Mutating an antibody against a Thiobacillus HMA domain

Our target is an HMA domain-containing protein from an unclassified Thiobacillus, possibly a single domain of it: MYQFQVDGMGCSRCVNKITQAIQAHDPTAVVQADLDAGRISVATDAPADVVCEIVAKLGYRVRQSG

We start from this antibody Fv, with its heavy chain (HC) and light chain (LC) each numbered sequentially: VH: EVQLVESGAEVKKPGASVKVSCKASGYTFTDHVITWVRQAPGQGLEWMGWIIPQNGQTNYAQRLQGRVTMTTDTSTSTAYMELRSLRSDDTAVYYCARLLRARRGSPEHELDPWGQGTLVTVSS VL: DIQMTQSPSSLSASVGDRVTITCRASQSIYSSLNWYQQKPGKAPKLLISAASRLQSGVPSRFSGSGSGTDFTLTISSLQPDDFATYYCQQSYGGIFTFGQGTKLEIK

Computed backbone of the complex, before any changes:
């Protein structure tokens, strides 16, 4: 399970948009968000840098933190 | 025991529609993904699409866009695949398969189990 | 779409032989590659996921390798039960594509 820091993720709609974009690439992915920490946890077979690219393409600043 | 049981064989004429059902048991239906794959007689496997029962999100093979609709009924743990405007080259065995949702320590994209297959014959 | 080219289309081999089947992707799919076995009249059965991860209950004579564009399924010592058609399948980008299949006949 990867951890990512996501700047600009301020609401549940942001979380849903990010989740759907990741699941479009990997429909089996599980995404959990901590809005207060600005963090998501992602379980996926996709490489972490691919997840970062997906999230960045939505317009968020993102980095892997675990 | 985890099982996917499909509806029975169908014979259709060109231009008709078919709706194949896939009833799941032995697991929490909304925890995983349903994938549809078909196989024409003597041919290889062709992916048709997937549906995420939890939120209804779908993705369809481009070749089938506009002709296929995948839905679920979570109250009966049943997935449906409807193929419209049937042609003779749609004659195939239609499989549903469970795509396991990652990830409690295993990054597997398992299609397991598969349904028994539904033969759809399209003939004039 | 990513195309998967499987080679060979068919082969015959003897019990005890080492058999290799290859898949080539038209672009990098990283390790998002699965192998399936299908016997006549049956649904496919998953053998290997993520290019190399052997599924529970699959004999250890089966192995997978590769990443990027080139992938191999190997049967180290062919058994009579291994008569089947084998498919690779990629799952990268939310679009699943199968190879055309390799029919393995036992002499």
């Amino acid at each position: 399970m990867y951890q990512f820091q996501v700047d600009g993720m301020g609401c549940s709609r942001c979380v849903n948009k990010i989740t759907q974009a990741i699941q479009a690439h990997d429909p089996t992915a599980v995404v959990q968000a901590d809005l207060d920490a600005g963090r998501i946890s992602v379980a996926t077979d996709a490489p972490a840098d691919v997840v970062c690219e997906i999230v960045a393409k939505l317009g968020y600043r993102v980095r892997q933190s675990g | 025991e985890v099982q996917l049981v499909e509806s029975g064989a169908e014979v259709k004429k060109p231009g008709a529609s078919v709706k194949v059902s896939c009833k799941a048991s032995g697991y929490t239906f909304t925890d995983h993904v349903i994938t549809w794959v078909r196989q024409a007689p003597g041919q290889g496997l062709e992916w048709m699409g997937w549906i995420i029962p939890q939120n209804g999100q779908t993705n369809y093979a481009q070749r089938l866009q506009g002709r296929v609709t995948m839905t679920t009924d979570t109250s009966t743990s049943t997935a449906y695949m409807e193929l419209r405007s049937l042609r003779s080259d749609d004659t195939a065995v239609y499989y549903c398969a469970r795509l396991l949702r990652a990830r409690r320590g295993s990054p597997e994209h398992e299609l397991d189990p598969w349904g028994q297959g539904t033969l759809v014959t399209v003939s004039s | 779409d990513i195309q998967m080219t499987q080679s060979p289309s068919s082969l015959s081999a003897s019990v005890g032989d080492r058999v290799t089947i290859t898949c080539r992707a038209s672009q990098s799919i990283y390790s998002s590659l699965n192998w399936y076995q299908q016997k006549p009249g049956k649904a496919p059965k998953l053998l290997i996921s993520a290019a190399s991860r052997l599924q529970s209950g699959v004999p250890s004579r089966f192995s997978g390798s590769g990443s990027g564009t080139d992938f191999t399924l190997t049967i180290s010592s062919l058994q009579p039960d291994d008569f089947a058609t084998y498919y690779c399948q990629q799952s990268y980008g939310g679009i699943f594509t199968f190879g055309q299949g390799t029919k393995l006949e036992i002499k």

Every structure and outcome here is a computed prediction about the binding interface, not a measurement.

We begin with HC L99→Y, in CDR-H3, where the leucine rests against target T28. The mutant comes out behind in the prediction. Tyrosine reaches the same threonine and nothing more, so the larger ring seems to offer no advantage. We keep the starting design as the parent sequence.

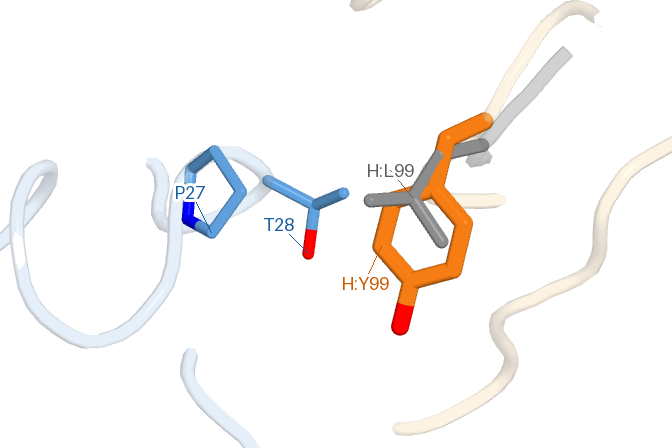
HC L99→Y beside target P27 and T28, with the old side chain gray, the new one orange and the target blue. Only one of the repeated predictions is pictured each time, with dashes for its possible hydrogen bonds; only those that persist from model to model count as bonds in the text.

Now take LC S32→M, in CDR-L1. This serine makes no lasting contact with the target. Predicted affinity increases, and the mutant becomes the parent sequence. Methionine lies against target D45 and A46, while HC R101 gains a hydrogen bond to the backbone of target P27. The long, flexible side chain probably fills space that serine leaves empty.

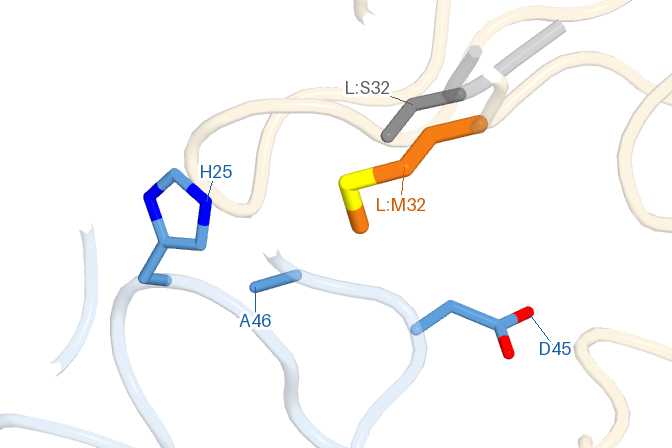
LC S32→M with target H25, D45 and A46.

In CDR-H3, HC G105→W replaces a glycine that only grazes target M1. Predicted binding is much weaker. Tryptophan finds no steady partner, and HC H109 loses its hydrogen bond to target D45. The loop may need glycine's flexibility or small size to hold its shape.

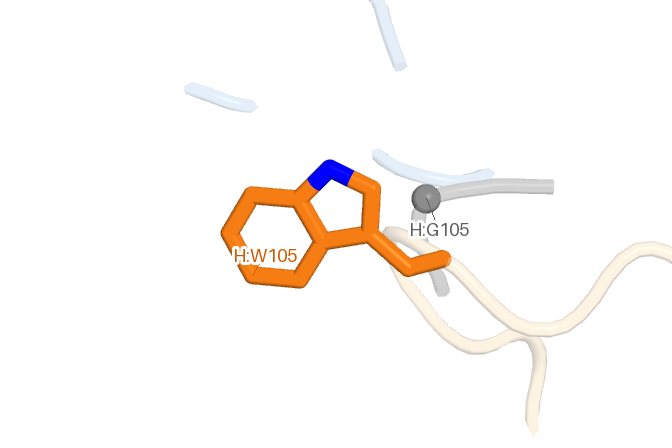
HC G105→W, with the old binder laid onto the new pose and no target residue close enough to draw.

LC Y92→L changes a CDR-L3 tyrosine that leans on target H25. The calculation disfavors it. Leucine hardly reaches the histidine. Although HC L99 and A102 gain some contact, LC Y30 loses target V50, LC M32 loses target A46, and LC G93 loses its backbone hydrogen bond to target H25. The ring apparently helps seat this whole stretch of the light chain.

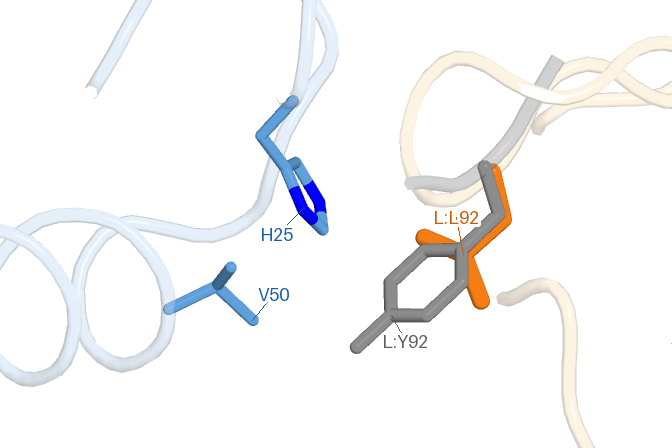
LC Y92→L with target H25 and V50.

Next is HC A102→I, where the CDR-H3 alanine brushes target T28, V30 and A43. Predicted affinity decreases. Isoleucine contacts target T28, A43 and T44, and its backbone hydrogen-bonds to that of T28, but HC R101 gives up its bond to target P27. That loss may outweigh the gains, although the contacts do not settle it.

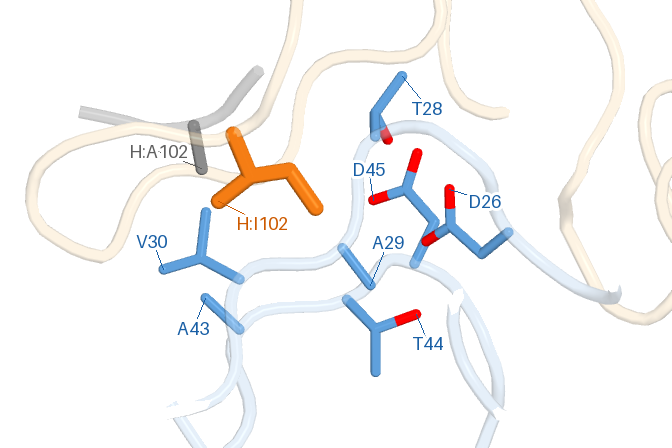
HC A102→I among target residues including T28, A43 and T44.

With LC Y30→D, we replace a CDR-L1 ring that covers target P47 and V50. This mutant falls far behind in the prediction. The complex cannot be modelled with confidence, so we have no new contacts to trust. A plausible reading is that a short, charged side chain is a poor match for this nonpolar patch.

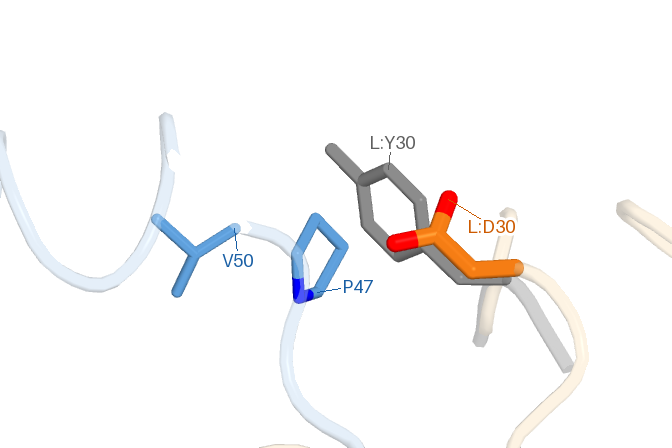
LC Y30→D, laid onto the earlier design's pose, with target P47 and V50.

Over in CDR-H2, consider HC Q57→L. The glutamine touches target Q20 and hydrogen-bonds to its backbone. The mutation is favored by the calculation, and we carry it into the parent sequence. Leucine spans Q20 and Q23 on the target helix, and HC N55 gains a hydrogen bond to Q23, though HC R101 loses its bond to target P27. Glutamines have nonpolar stems, and covering them seems to repay the lost bonds.

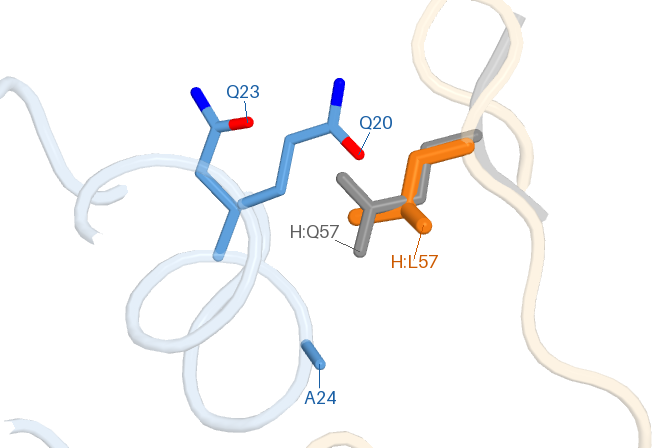
HC Q57→L with target Q20, Q23 and A24.

Nearby, HC I52→Q alters an isoleucine that bridges target Q23 and P27. Here predicted binding is weaker. Glutamine keeps Q23 but lets go of the proline, while HC N55 loses its hydrogen bond and HC L57 slips off target Q20. The isoleucine likely suits the proline ring and steadies its own neighbors too.

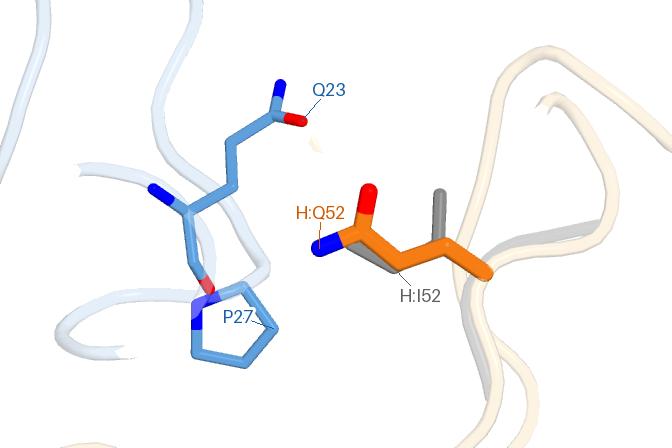
HC I52→Q with target Q23 and P27.

Now we pair HC L111→K, in CDR-H3, with LC S91→N, in CDR-L3. The leucine has no steady target contact, and the serine just skims target H25. The double mutant comes out ahead in the prediction, so both mutations join the parent sequence. Yet lysine also stays clear of the target, and asparagine only skims H25. The contacts do not explain the gain, and we cannot credit either mutation alone.

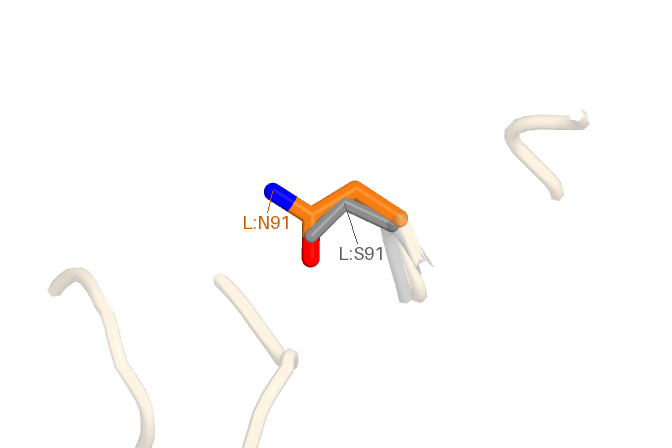
LC S91→N, with no target residue close enough to draw.

Then we have HC N55→D together with HC L99→D. The asparagine hydrogen-bonds to target Q23, and the leucine sits against target T28. Predicted affinity decreases sharply. HC D55 makes only glancing contact with target Q20 and Q23, while HC D99 still meets T28. HC R101 gains a salt bridge to target D26 and HC R104 reaches target A43, but HC L57 loses target Q20 and HC A102 loses its backbone bond to T28. Negative charges may be costly to bury near this acidic loop, though we cannot divide the blame.

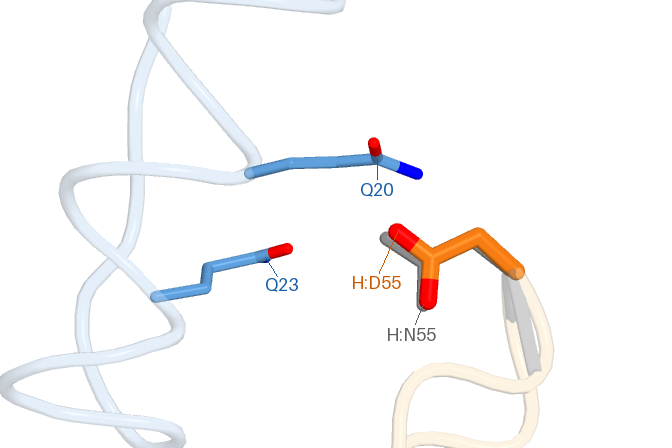
HC N55→D with target Q20 and Q23.

HC L57→F arrives with LC F96→G. The leucine covers target Q20 and Q23, and the CDR-L3 phenylalanine presses against target P27. The pair is disfavored by the calculation. HC F57 keeps both glutamines and adds target A24, whereas LC G96 makes no lasting contact. Uncovering the proline is a likely cost, but neither mutation is tested alone.

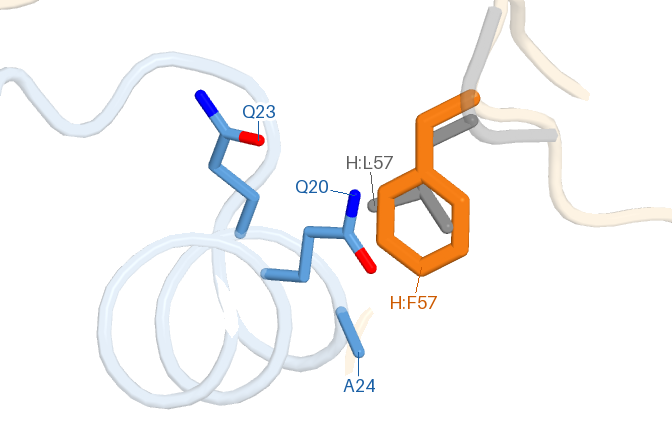
HC L57→F with target Q20, Q23 and A24.

HC L57→T changes that same leucine, this time alongside HC R101→S, whose arginine lies along target T28 and V30. Predicted binding is far weaker. Threonine falls away from the target, and serine scarcely reaches T28 and V30. HC R103 moves onto V30, but HC W50 loses target A24 and HC N55 loses its hydrogen bond. Both replacements look too short, and either could drive the result.

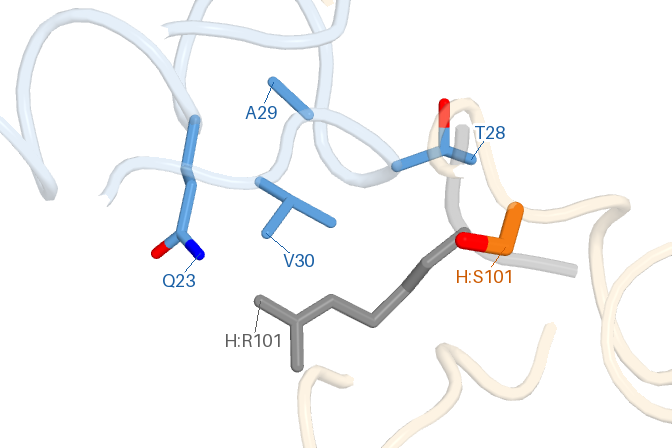
HC R101→S with target Q23, T28, A29 and V30.

HC L57→G, on its own, removes the side chain that covers target Q20 and Q23. It comes out behind in the prediction. Glycine has no steady hold on the target, which supports the idea that leucine contributes by covering the helix.

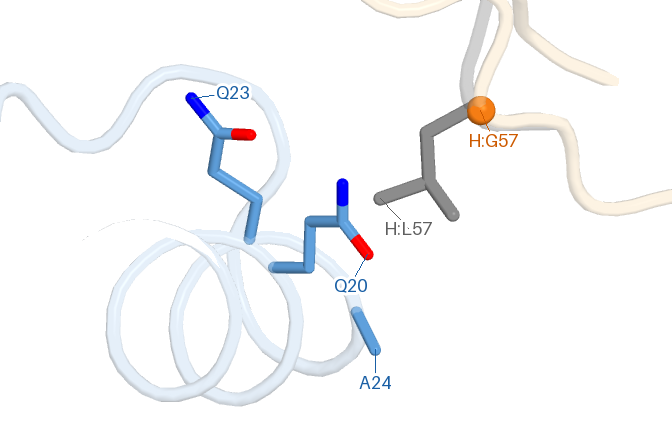
HC L57→G with target Q20, Q23 and A24.

In CDR-L2, LC A50→G trims an alanine that lightly touches target D45. Predicted affinity is about the same, and the parent sequence stays. Glycine makes a similarly faint contact, so the methyl group probably matters little.

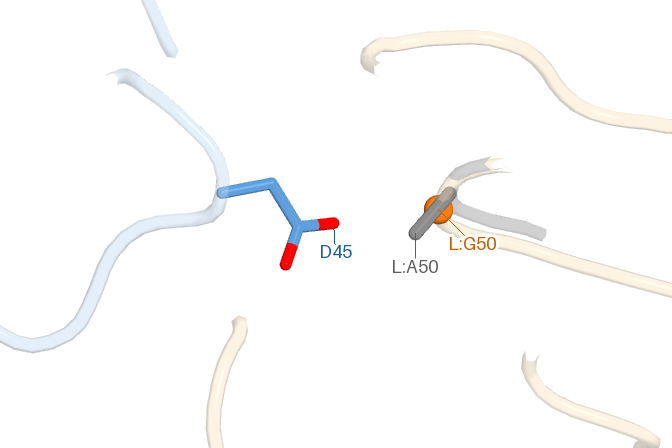
LC A50→G with target D45.

We return to CDR-H3 for HC A102→F. In the current parent sequence, the alanine contacts target A43 and makes a backbone hydrogen bond with target T28. The prediction is essentially level, so we keep alanine. Phenylalanine preserves both interactions and extends to target T44 and D45, while HC L99 loses T28. There is apparently room for a ring, but the gain and loss may cancel.

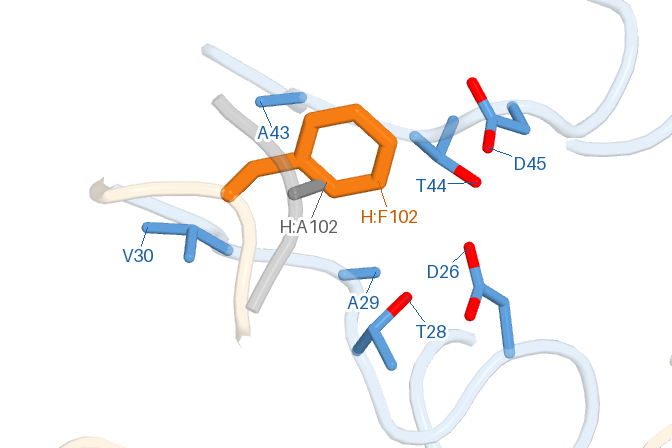
HC A102→F among target residues including T28, A43, T44 and D45.

HC I52→T comes with HC A102→S. The isoleucine touches target Q23 and P27, and the alanine holds target T28 and A43. Predicted affinity goes down. Serine keeps the alanine's contacts and adds hydrogen bonding to T28, but threonine only brushes P27, and HC L57 loses target Q20. This echoes HC I52→Q and points toward the missing isoleucine, though serine may share the cost.

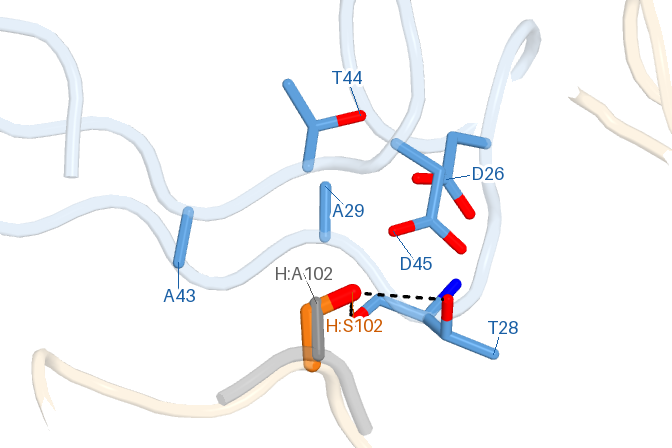
HC A102→S among target residues including T28 and A43.

HC W50→Y replaces a CDR-H2 tryptophan that lies over target A24 and P27. The calculation disfavors this mutant. Tyrosine keeps P27 and hydrogen-bonds to the backbone of target Q23, but gives up A24. The broader nonpolar face of tryptophan seems to be worth more than that bond.

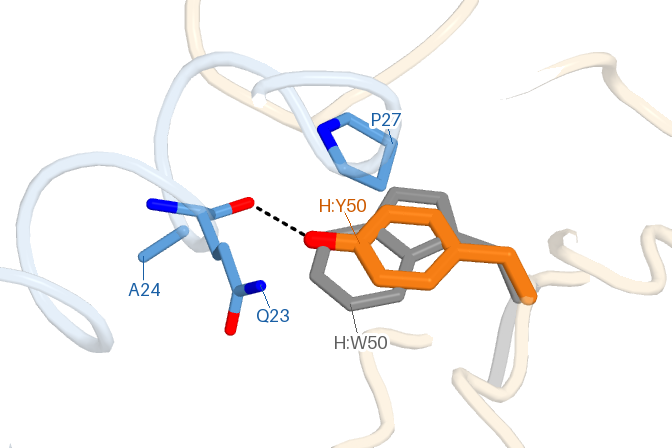
HC W50→Y with target Q23, A24 and P27.

Our best design therefore carries HC Q57→L, HC L111→K, LC S32→M and LC S91→N. It has a confidently modelled interface, and its predicted binding is much stronger than at the start: VH: EVQLVESGAEVKKPGASVKVSCKASGYTFTDHVITWVRQAPGQGLEWMGWIIPQNGLTNYAQRLQGRVTMTTDTSTSTAYMELRSLRSDDTAVYYCARLLRARRGSPEHEKDPWGQGTLVTVSS VL: DIQMTQSPSSLSASVGDRVTITCRASQSIYSMLNWYQQKPGKAPKLLISAASRLQSGVPSRFSGSGSGTDFTLTISSLQPDDFATYYCQQNYGGIFTFGQGTKLEIK

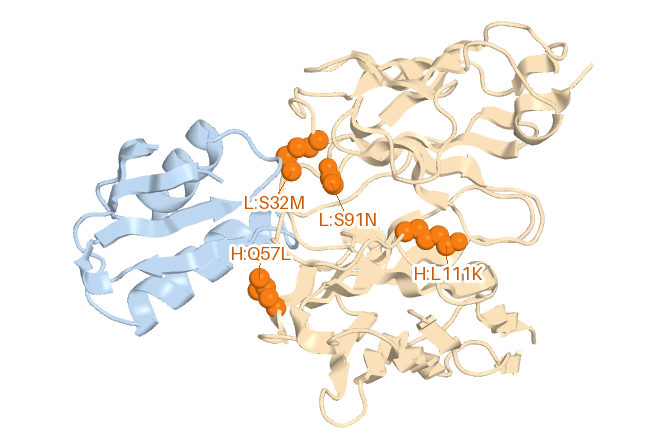
The final complex, with the target pale blue, the binder pale orange and the side chains that differ from the start as orange spheres.

So what does this target want? The predictions favor nonpolar cover for its loop at P27 and T28, supplied by HC V33, W50, I52 and L99 and LC F96, with the long HC R101 reaching target T28 and V30. On the helix, they favor leucine at HC 57 over target Q20 and Q23, beside a neutral hydrogen-bonding partner at HC 55. In the light chain, they favor aromatic rings at LC 30 and 92, facing target P47 and V50 and target H25 respectively, and methionine at LC 32 against target D45 and A46. The final model also has a salt bridge from LC R53 to target D45, and backbone hydrogen bonds from LC G93 and G94 to target H25 and from HC A102 to target T28, where alanine is enough.

The predictions argue against aspartate at the contact positions tried, tryptophan at HC 105, and smaller or more polar replacements for the main nonpolar contacts. Extra contacts alone do not guarantee a predicted gain, so check what a mutation costs its neighbors.